The starting design is a nanobody (VHH) modelled against an immunity repressor protein from Anaeromyxobacter. Every structure and every effect on binding described here is computed, not measured.

Target sequence: MATKTKTQRDPRREELRRLGERVREHRRGRGMTQEALAEALDLSVAYVSLIERGGRNPPYTTVVAIARALGIPATRIVAED

Starting design: QVQLVETGGGLVQAGGSLRLSCVASGGTLRPFLMGWFRQAPGKERDFVAGIIIRNGGTYYQDSVKGRFTISRDNAKNTVYLQMNSLKPEDTAVYYCKALLRVSSSGLDVEDVWGRGTLVTVSS

Numbering runs sequentially along each chain. The nanobody sits on a mostly helical surface. In CDR2, Tyr59 lies against target Arg30 and Met32, while Arg54 forms salt bridges with target Glu39 and Asp42. CDR1 touches target Ala40 and Ala69, and CDR3 reaches from target Ala40 and Leu43 to the helix bearing Ala65, Arg68 and Ala69. The framework meets target Arg30, Gly71 and Arg76. Each design mutates the current lead, meaning the best binder so far.

## Design 1: Y59S

Binder Tyr59 rests against target Arg30 and Met32. What happens when it becomes a small serine?

Result: The calculation strongly disfavors Y59S and yields no reliable pose. Serine keeps a hydroxyl but probably cannot replace the ring's broad contact with two long side chains.

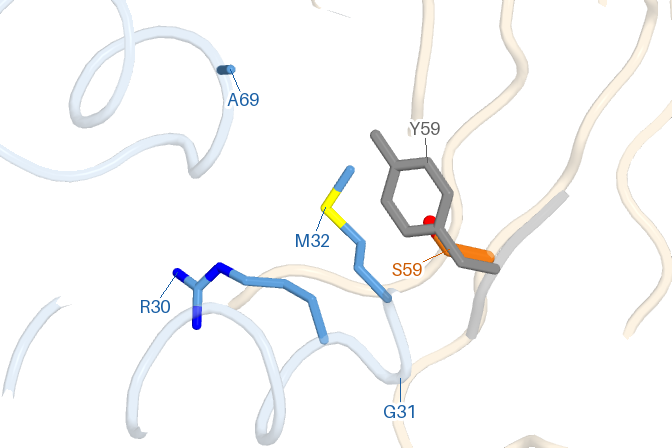
Y59S laid onto the earlier pose, with the old side chain gray, the new one orange, and target Arg30, Gly31, Met32 and Ala69 blue. Each close-up shows one of several predicted models, with close polar atoms joined by dashes; only those that persist from model to model count as bonds in the text.

## Design 2: G57S and L107V

Binder Gly57 in CDR2 has no consistent target contact, and Leu107 in CDR3 touches target Leu43. How do serine and valine fare in their places?

Result: The modelled interface improves, and this becomes the current lead. Val107 touches target Leu43, Thr62 and Ala65, suggesting a better fit, while Ser57 finds no steady partner. Binder Ile52 loses target Ala40, and Arg54 loses its links to target Asp42 and the Glu39 backbone. This design alone cannot divide the credit between the mutations.

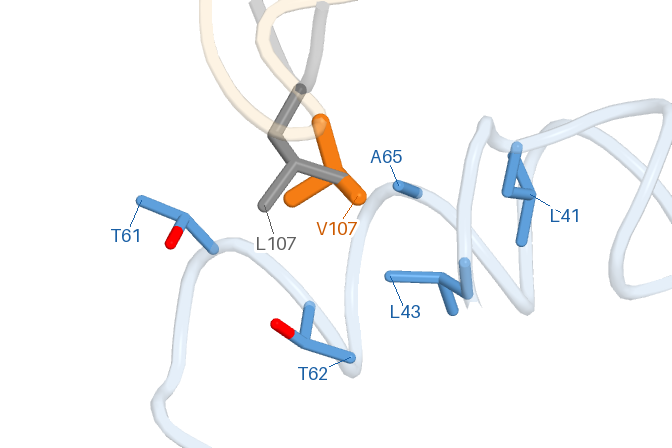
L107V beside target Leu41, Leu43, Thr61, Thr62 and Ala65.

## Design 3: R101W

In CDR3, Arg101 hydrogen-bonds to the backbone of target Ala40. What does tryptophan do here?

Result: R101W is predicted to be highly deleterious, leaving the binder's placement uncertain. A rigid indole may be unable to reach the backbone as flexible arginine does.

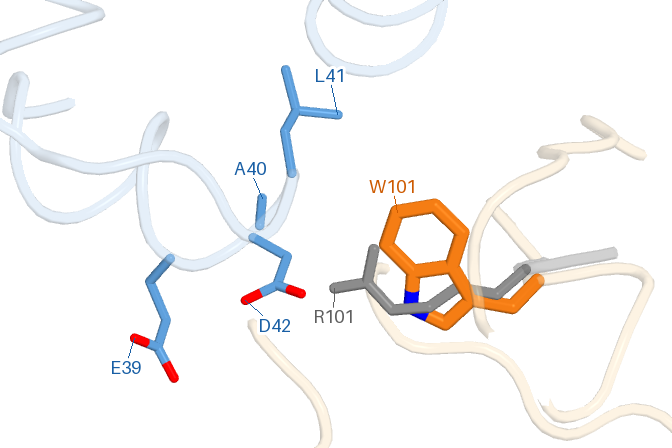
R101W laid onto the earlier pose, near target Glu39, Ala40, Leu41 and Asp42.

## Design 4: D111K

Asp111 in CDR3 lies against target Arg68. What follows from reversing its charge?

Result: The modelled interface deteriorates sharply, and no dependable pose emerges. Lysine would put a positive charge beside the target's arginine, so repulsion is a likely cause.

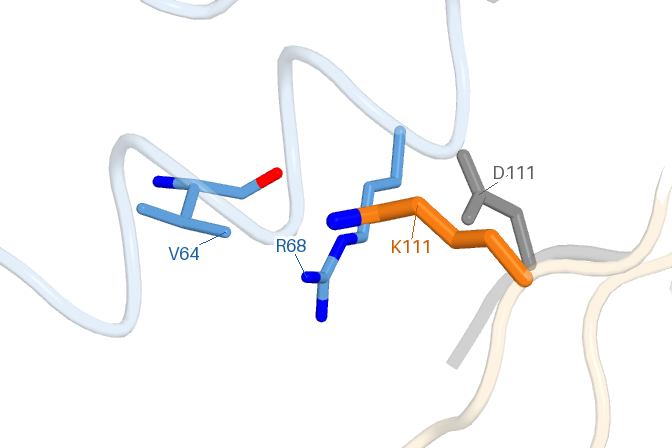
D111K laid onto the earlier pose, with target Val64 and Arg68.

## Design 5: Y59H

Binder Tyr59 covers target Arg30 and Met32. How does histidine, another aromatic residue, compare?

Result: Y59H is heavily disfavored by the calculation, which cannot place the binder with confidence. Together with Y59S, this suggests that the patch needs a larger, less polar surface than either replacement offers.

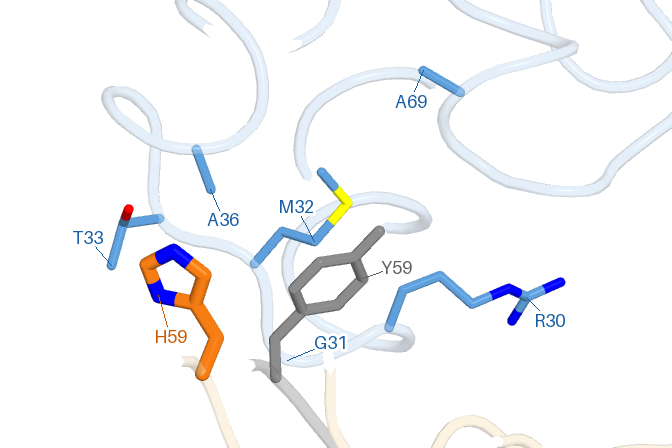
Y59H among target residues including Arg30, Gly31 and Met32.

## Design 6: D111Q

Binder Asp111 touches target Arg68. What is the effect of a longer, uncharged glutamine?

Result: The predicted effect is strongly deleterious. Gln111 still touches target Arg68, but binder Val107 loses target Leu43, Thr62 and Ala65. Aspartate's charge or short reach may help hold CDR3 in position.

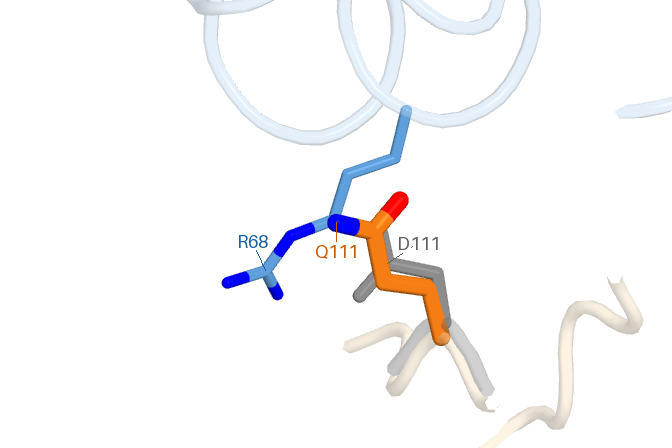
D111Q next to target Arg68.

## Design 7: R54Y

Arg54 in CDR2 forms a salt bridge with target Glu39. How does tyrosine behave in its place?

Result: The calculation disfavors R54Y by a wide margin and settles on no clear pose. Losing the positive charge beside an acidic part of the target probably contributes.

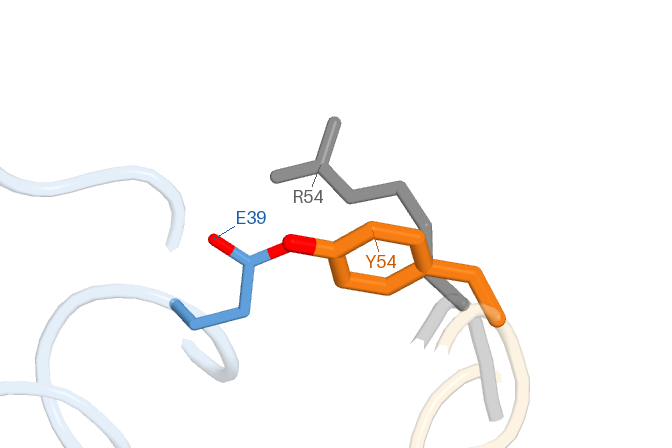
R54Y laid onto the earlier pose, beside target Glu39.

## Design 8: R54D

Binder Arg54 pairs with target Glu39. What if it becomes aspartate?

Result: The modelled interface deteriorates greatly. Asp54 makes no consistent target contact, and binder Val107 loses target Thr62. An attraction to the target's glutamate has probably turned into repulsion.

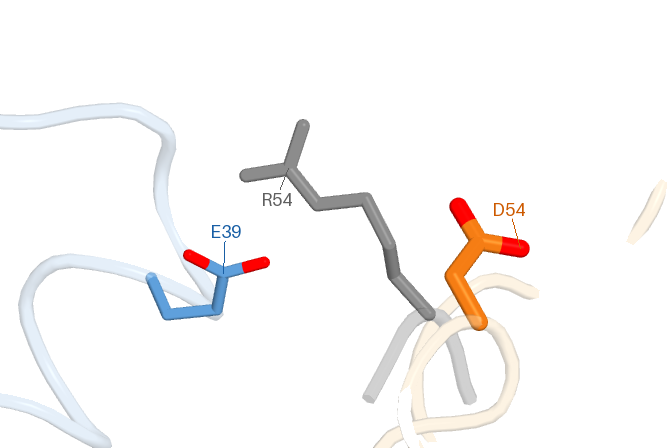
R54D with target Glu39.

## Design 9: L99W

Leu99 in CDR3 sits against target Arg68 and Ala69. What comes of giving it tryptophan's larger hydrophobic surface?

Result: L99W is predicted to be severely deleterious, with no trustworthy pose. The space against this helix may accommodate leucine but be too tight for an indole.

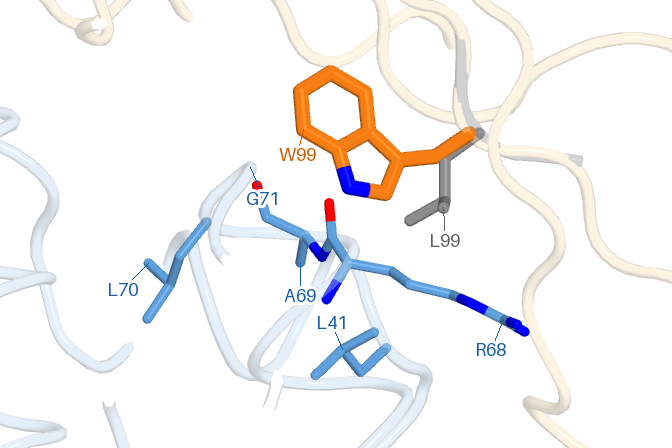
L99W laid onto the earlier pose, near target Leu41, Arg68, Ala69, Leu70 and Gly71.

## Design 10: F32W and D111S

Phe32 in CDR1 touches target Ala40, and binder Asp111 touches target Arg68. How does a larger ring at the first site combine with serine at the second?

Result: The pair is strongly disfavored by the calculation, and the pose is unresolved. Crowding near target Ala40, lost attraction to target Arg68, or both could be responsible.

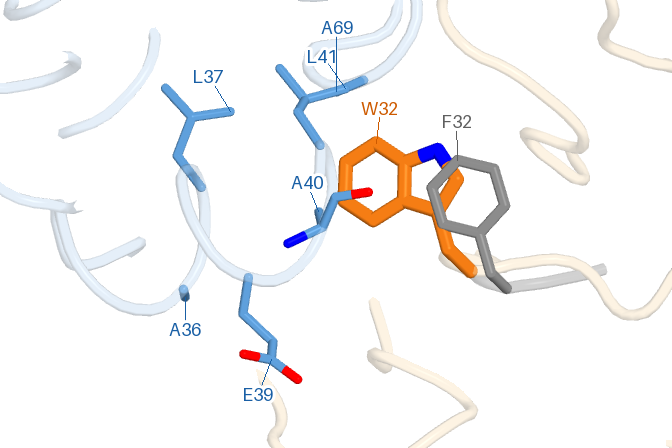
F32W laid onto the earlier pose, among target residues including Ala36, Glu39 and Ala40.

## Design 11: F32I and L99G

Binder Phe32 meets target Ala40, while binder Leu99 meets target Arg68 and Ala69. What happens when both shrink, to isoleucine and glycine?

Result: The modelled interface deteriorates severely, with no reliable placement. Glycine removes a packing side chain and may loosen CDR3, though its effect cannot be separated from that of F32I.

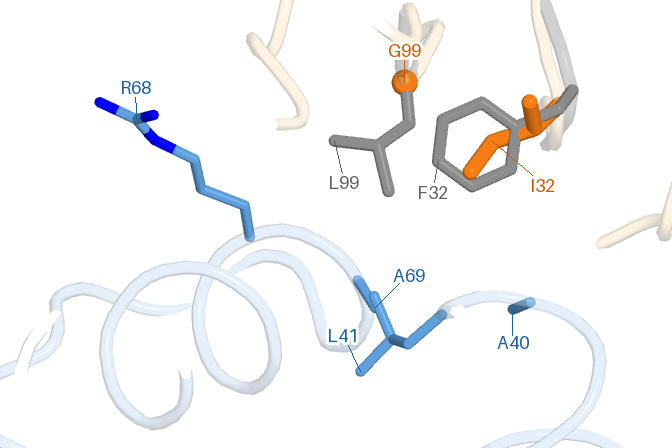
L99G and F32I laid onto the earlier pose, with target Ala40, Leu41, Arg68 and Ala69.

## Design 12: R54F

Binder Arg54 makes an ion pair with target Glu39. How does nonpolar phenylalanine fare?

Result: R54F is predicted to be deleterious. Phe54 has no steady target contact, so the lost salt bridge is the likely cost. The contacts do not explain why the penalty is milder than with tyrosine.

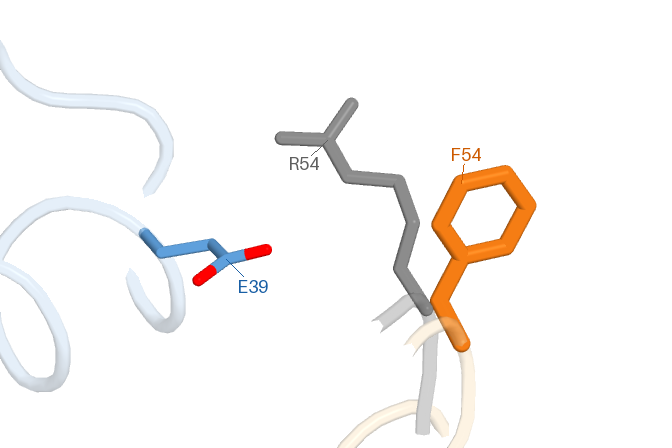
R54F near target Glu39.

## Design 13: V107L

Binder Val107 touches target Leu43, Thr62 and Ala65. What if leucine returns while binder Ser57 stays?

Result: The calculation disfavors the reversion. Leu107 keeps those contacts and adds target Leu41, and binder Ile52 regains target Ala40. This isolates a preference for valine that the contacts alone do not explain: touching more residues need not mean fitting better.

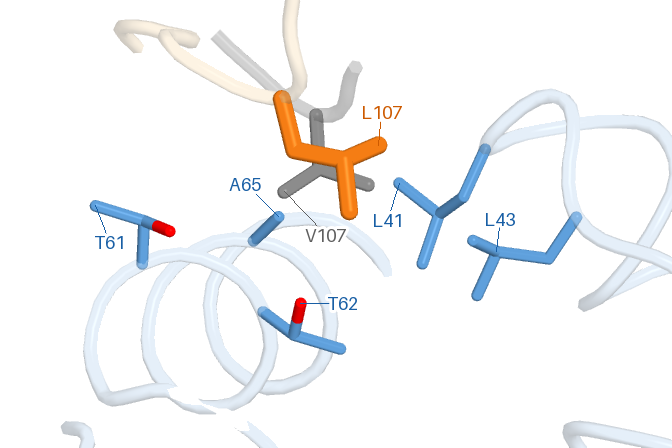
V107L among target Leu41, Leu43, Thr61, Thr62 and Ala65.

## Design 14: R54I and D111I

Binder Arg54 pairs with target Glu39, and binder Asp111 rests on target Arg68. What results when both become isoleucine?

Result: The combination is predicted to be highly deleterious and gives no convincing pose. Each mutation removes a charge opposite to that of its target neighbor, so either or both may be at fault.

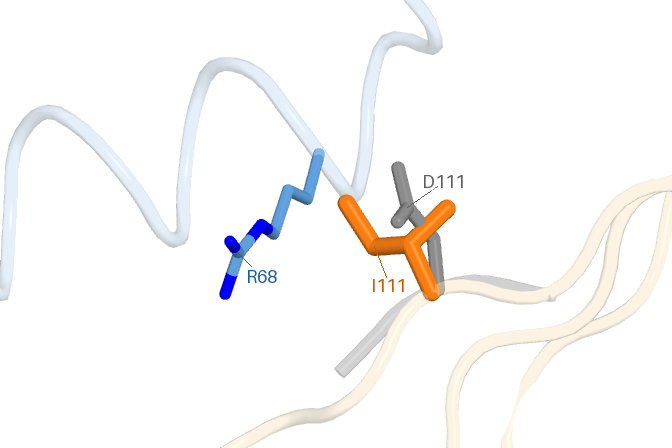
D111I laid onto the earlier pose, beside target Arg68.

## Design 15: N55S

Asn55 in CDR2 only grazes target Glu39. What does a shorter polar residue, serine, do there?

Result: N55S is favored by the calculation and joins G57S and L107V in the current lead. Ser55 hydrogen-bonds to target Glu39, and binder Arg101 gains a hydrogen bond to that residue's backbone. The compact hydroxyl seems better placed for this partner than asparagine's amide.

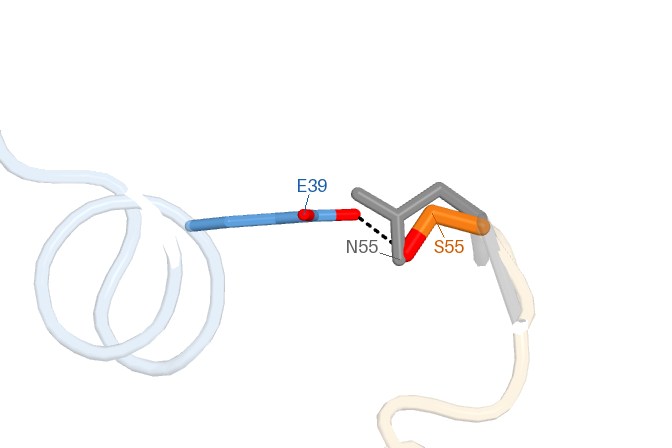
N55S next to target Glu39.

## Design 16: F32V

Binder Phe32 lies against target Ala40. How does trading its ring for a small, branched valine turn out?

Result: F32V is predicted to be beneficial and is carried into the current lead. Val32 only brushes target Ala40, binder Val109 gains contact with target Leu41, and binder Arg101 loses its bond to the target Glu39 backbone. Less bulk in CDR1 may let CDR3 settle more comfortably.

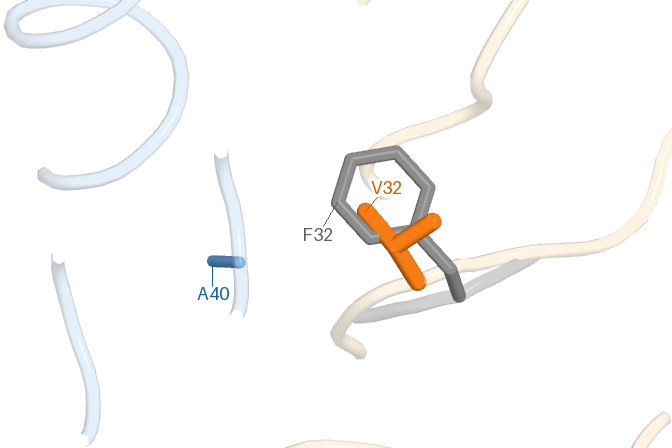
F32V beside target Ala40.

## Design 17: D111Q

Binder Asp111 still touches target Arg68. With Ser55 and Val32 now in the binder, how does glutamine fare?

Result: The modelled interface deteriorates. Gln111 hydrogen-bonds to the backbone of target Arg68 and Ala69, but the pose shifts. Binder Leu33 gains target Ala36 and Glu39, and binder Phe47 gains target Gly31. Meanwhile, binder Phe37 leaves target Gly71 and Ser55 loses its hydrogen bonds to target Glu39, losses that apparently outweigh the gains.

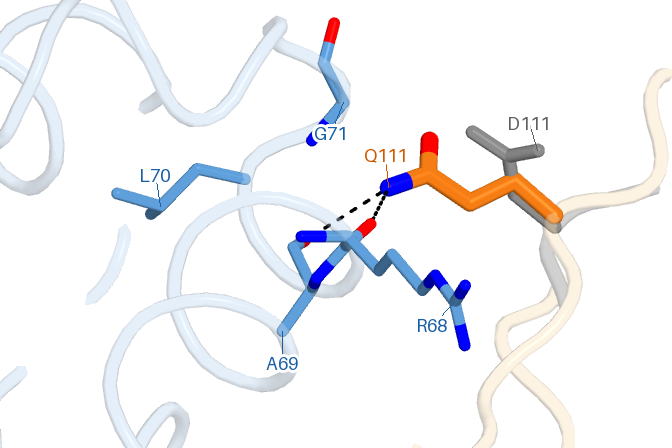
D111Q with the old binder laid onto the new pose, near target Arg68, Ala69, Leu70 and Gly71.

## Design 18: V109L

Val109 in CDR3 nestles against target Leu41, Ala65 and Arg68, and its backbone hydrogen-bonds to that arginine. What does the longer leucine change?

Result: The calculation disfavors V109L. Leu109 keeps the hydrogen bond but packs only against target Ala65, and binder Val107 loses target Leu43. The extra length probably nudges the loop out of its seat.

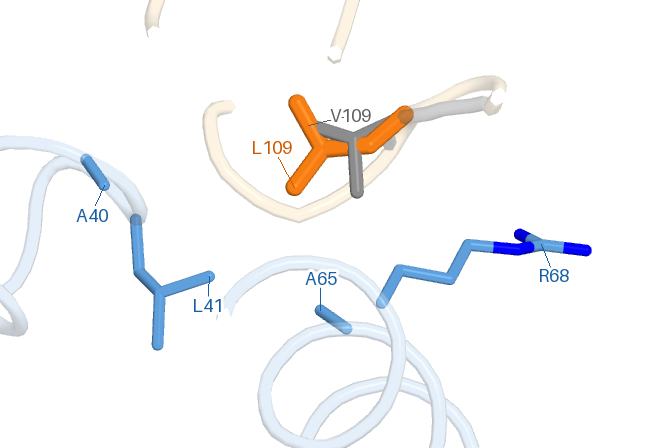
V109L with target Ala40, Leu41, Ala65 and Arg68.

## Design 19: L33K

Leu33 in CDR1 makes glancing contact with target Met32, Ala40 and Ala69. What is the effect of lysine?

Result: L33K is predicted to be strongly deleterious, even though Lys33 lies against target Met32 and hydrogen-bonds to the backbone of target Ala69. Shielding a charge from water among nonpolar residues may cost more than that bond repays.

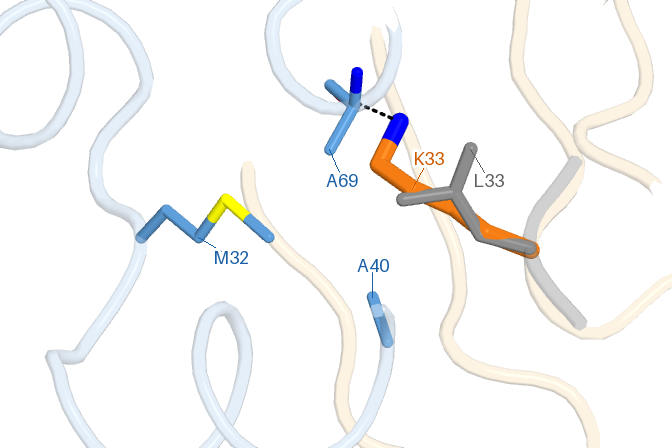
L33K among target Met32, Ala40 and Ala69.

## What this target wants

The best design overall is Design 16, carrying F32V, N55S, G57S and L107V. The calculation strongly favors it over the start and models its interface with confidence.

Final design: QVQLVETGGGLVQAGGSLRLSCVASGGTLRPVLMGWFRQAPGKERDFVAGIIIRSGSTYYQDSVKGRFTISRDNAKNTVYLQMNSLKPEDTAVYYCKALLRVSSSGVDVEDVWGRGTLVTVSS

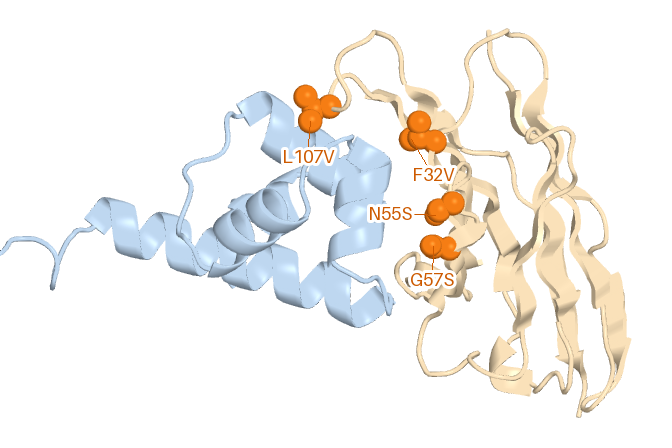
The whole final complex, with the target pale blue, the binder pale orange, and side chains that differ from the start as orange spheres.

The predictions favor closely sized aliphatic side chains in CDR3: Leu99 against target Arg68 and Ala69, Val107 against target Leu43 and Ala65, and Val109 against target Leu41, Ala65 and Arg68. Valine is also preferred to phenylalanine at binder position 32. A large ring suits position 59, where tyrosine covers target Arg30 and Met32.

Among polar residues, the predictions favor a short hydrogen-bond donor, Ser55, at target Glu39 and an acidic Asp111 beside target Arg68. They also favor keeping binder Arg54 and Arg101, although neither is among the final model's main contacts. Binder Phe37, Glu44, Phe47, Ile52, Tyr60 and Lys97 supply further packing and polar contacts, but no alternatives are tested there.

The calculation argues against tryptophan at binder positions 99 and 101, leucine at 107 and 109, lysine at 33, a smaller residue at 59, and loss or reversal of the charge at 54 or 111. An added contact is worth pursuing only if the rest of the modelled interface accommodates it.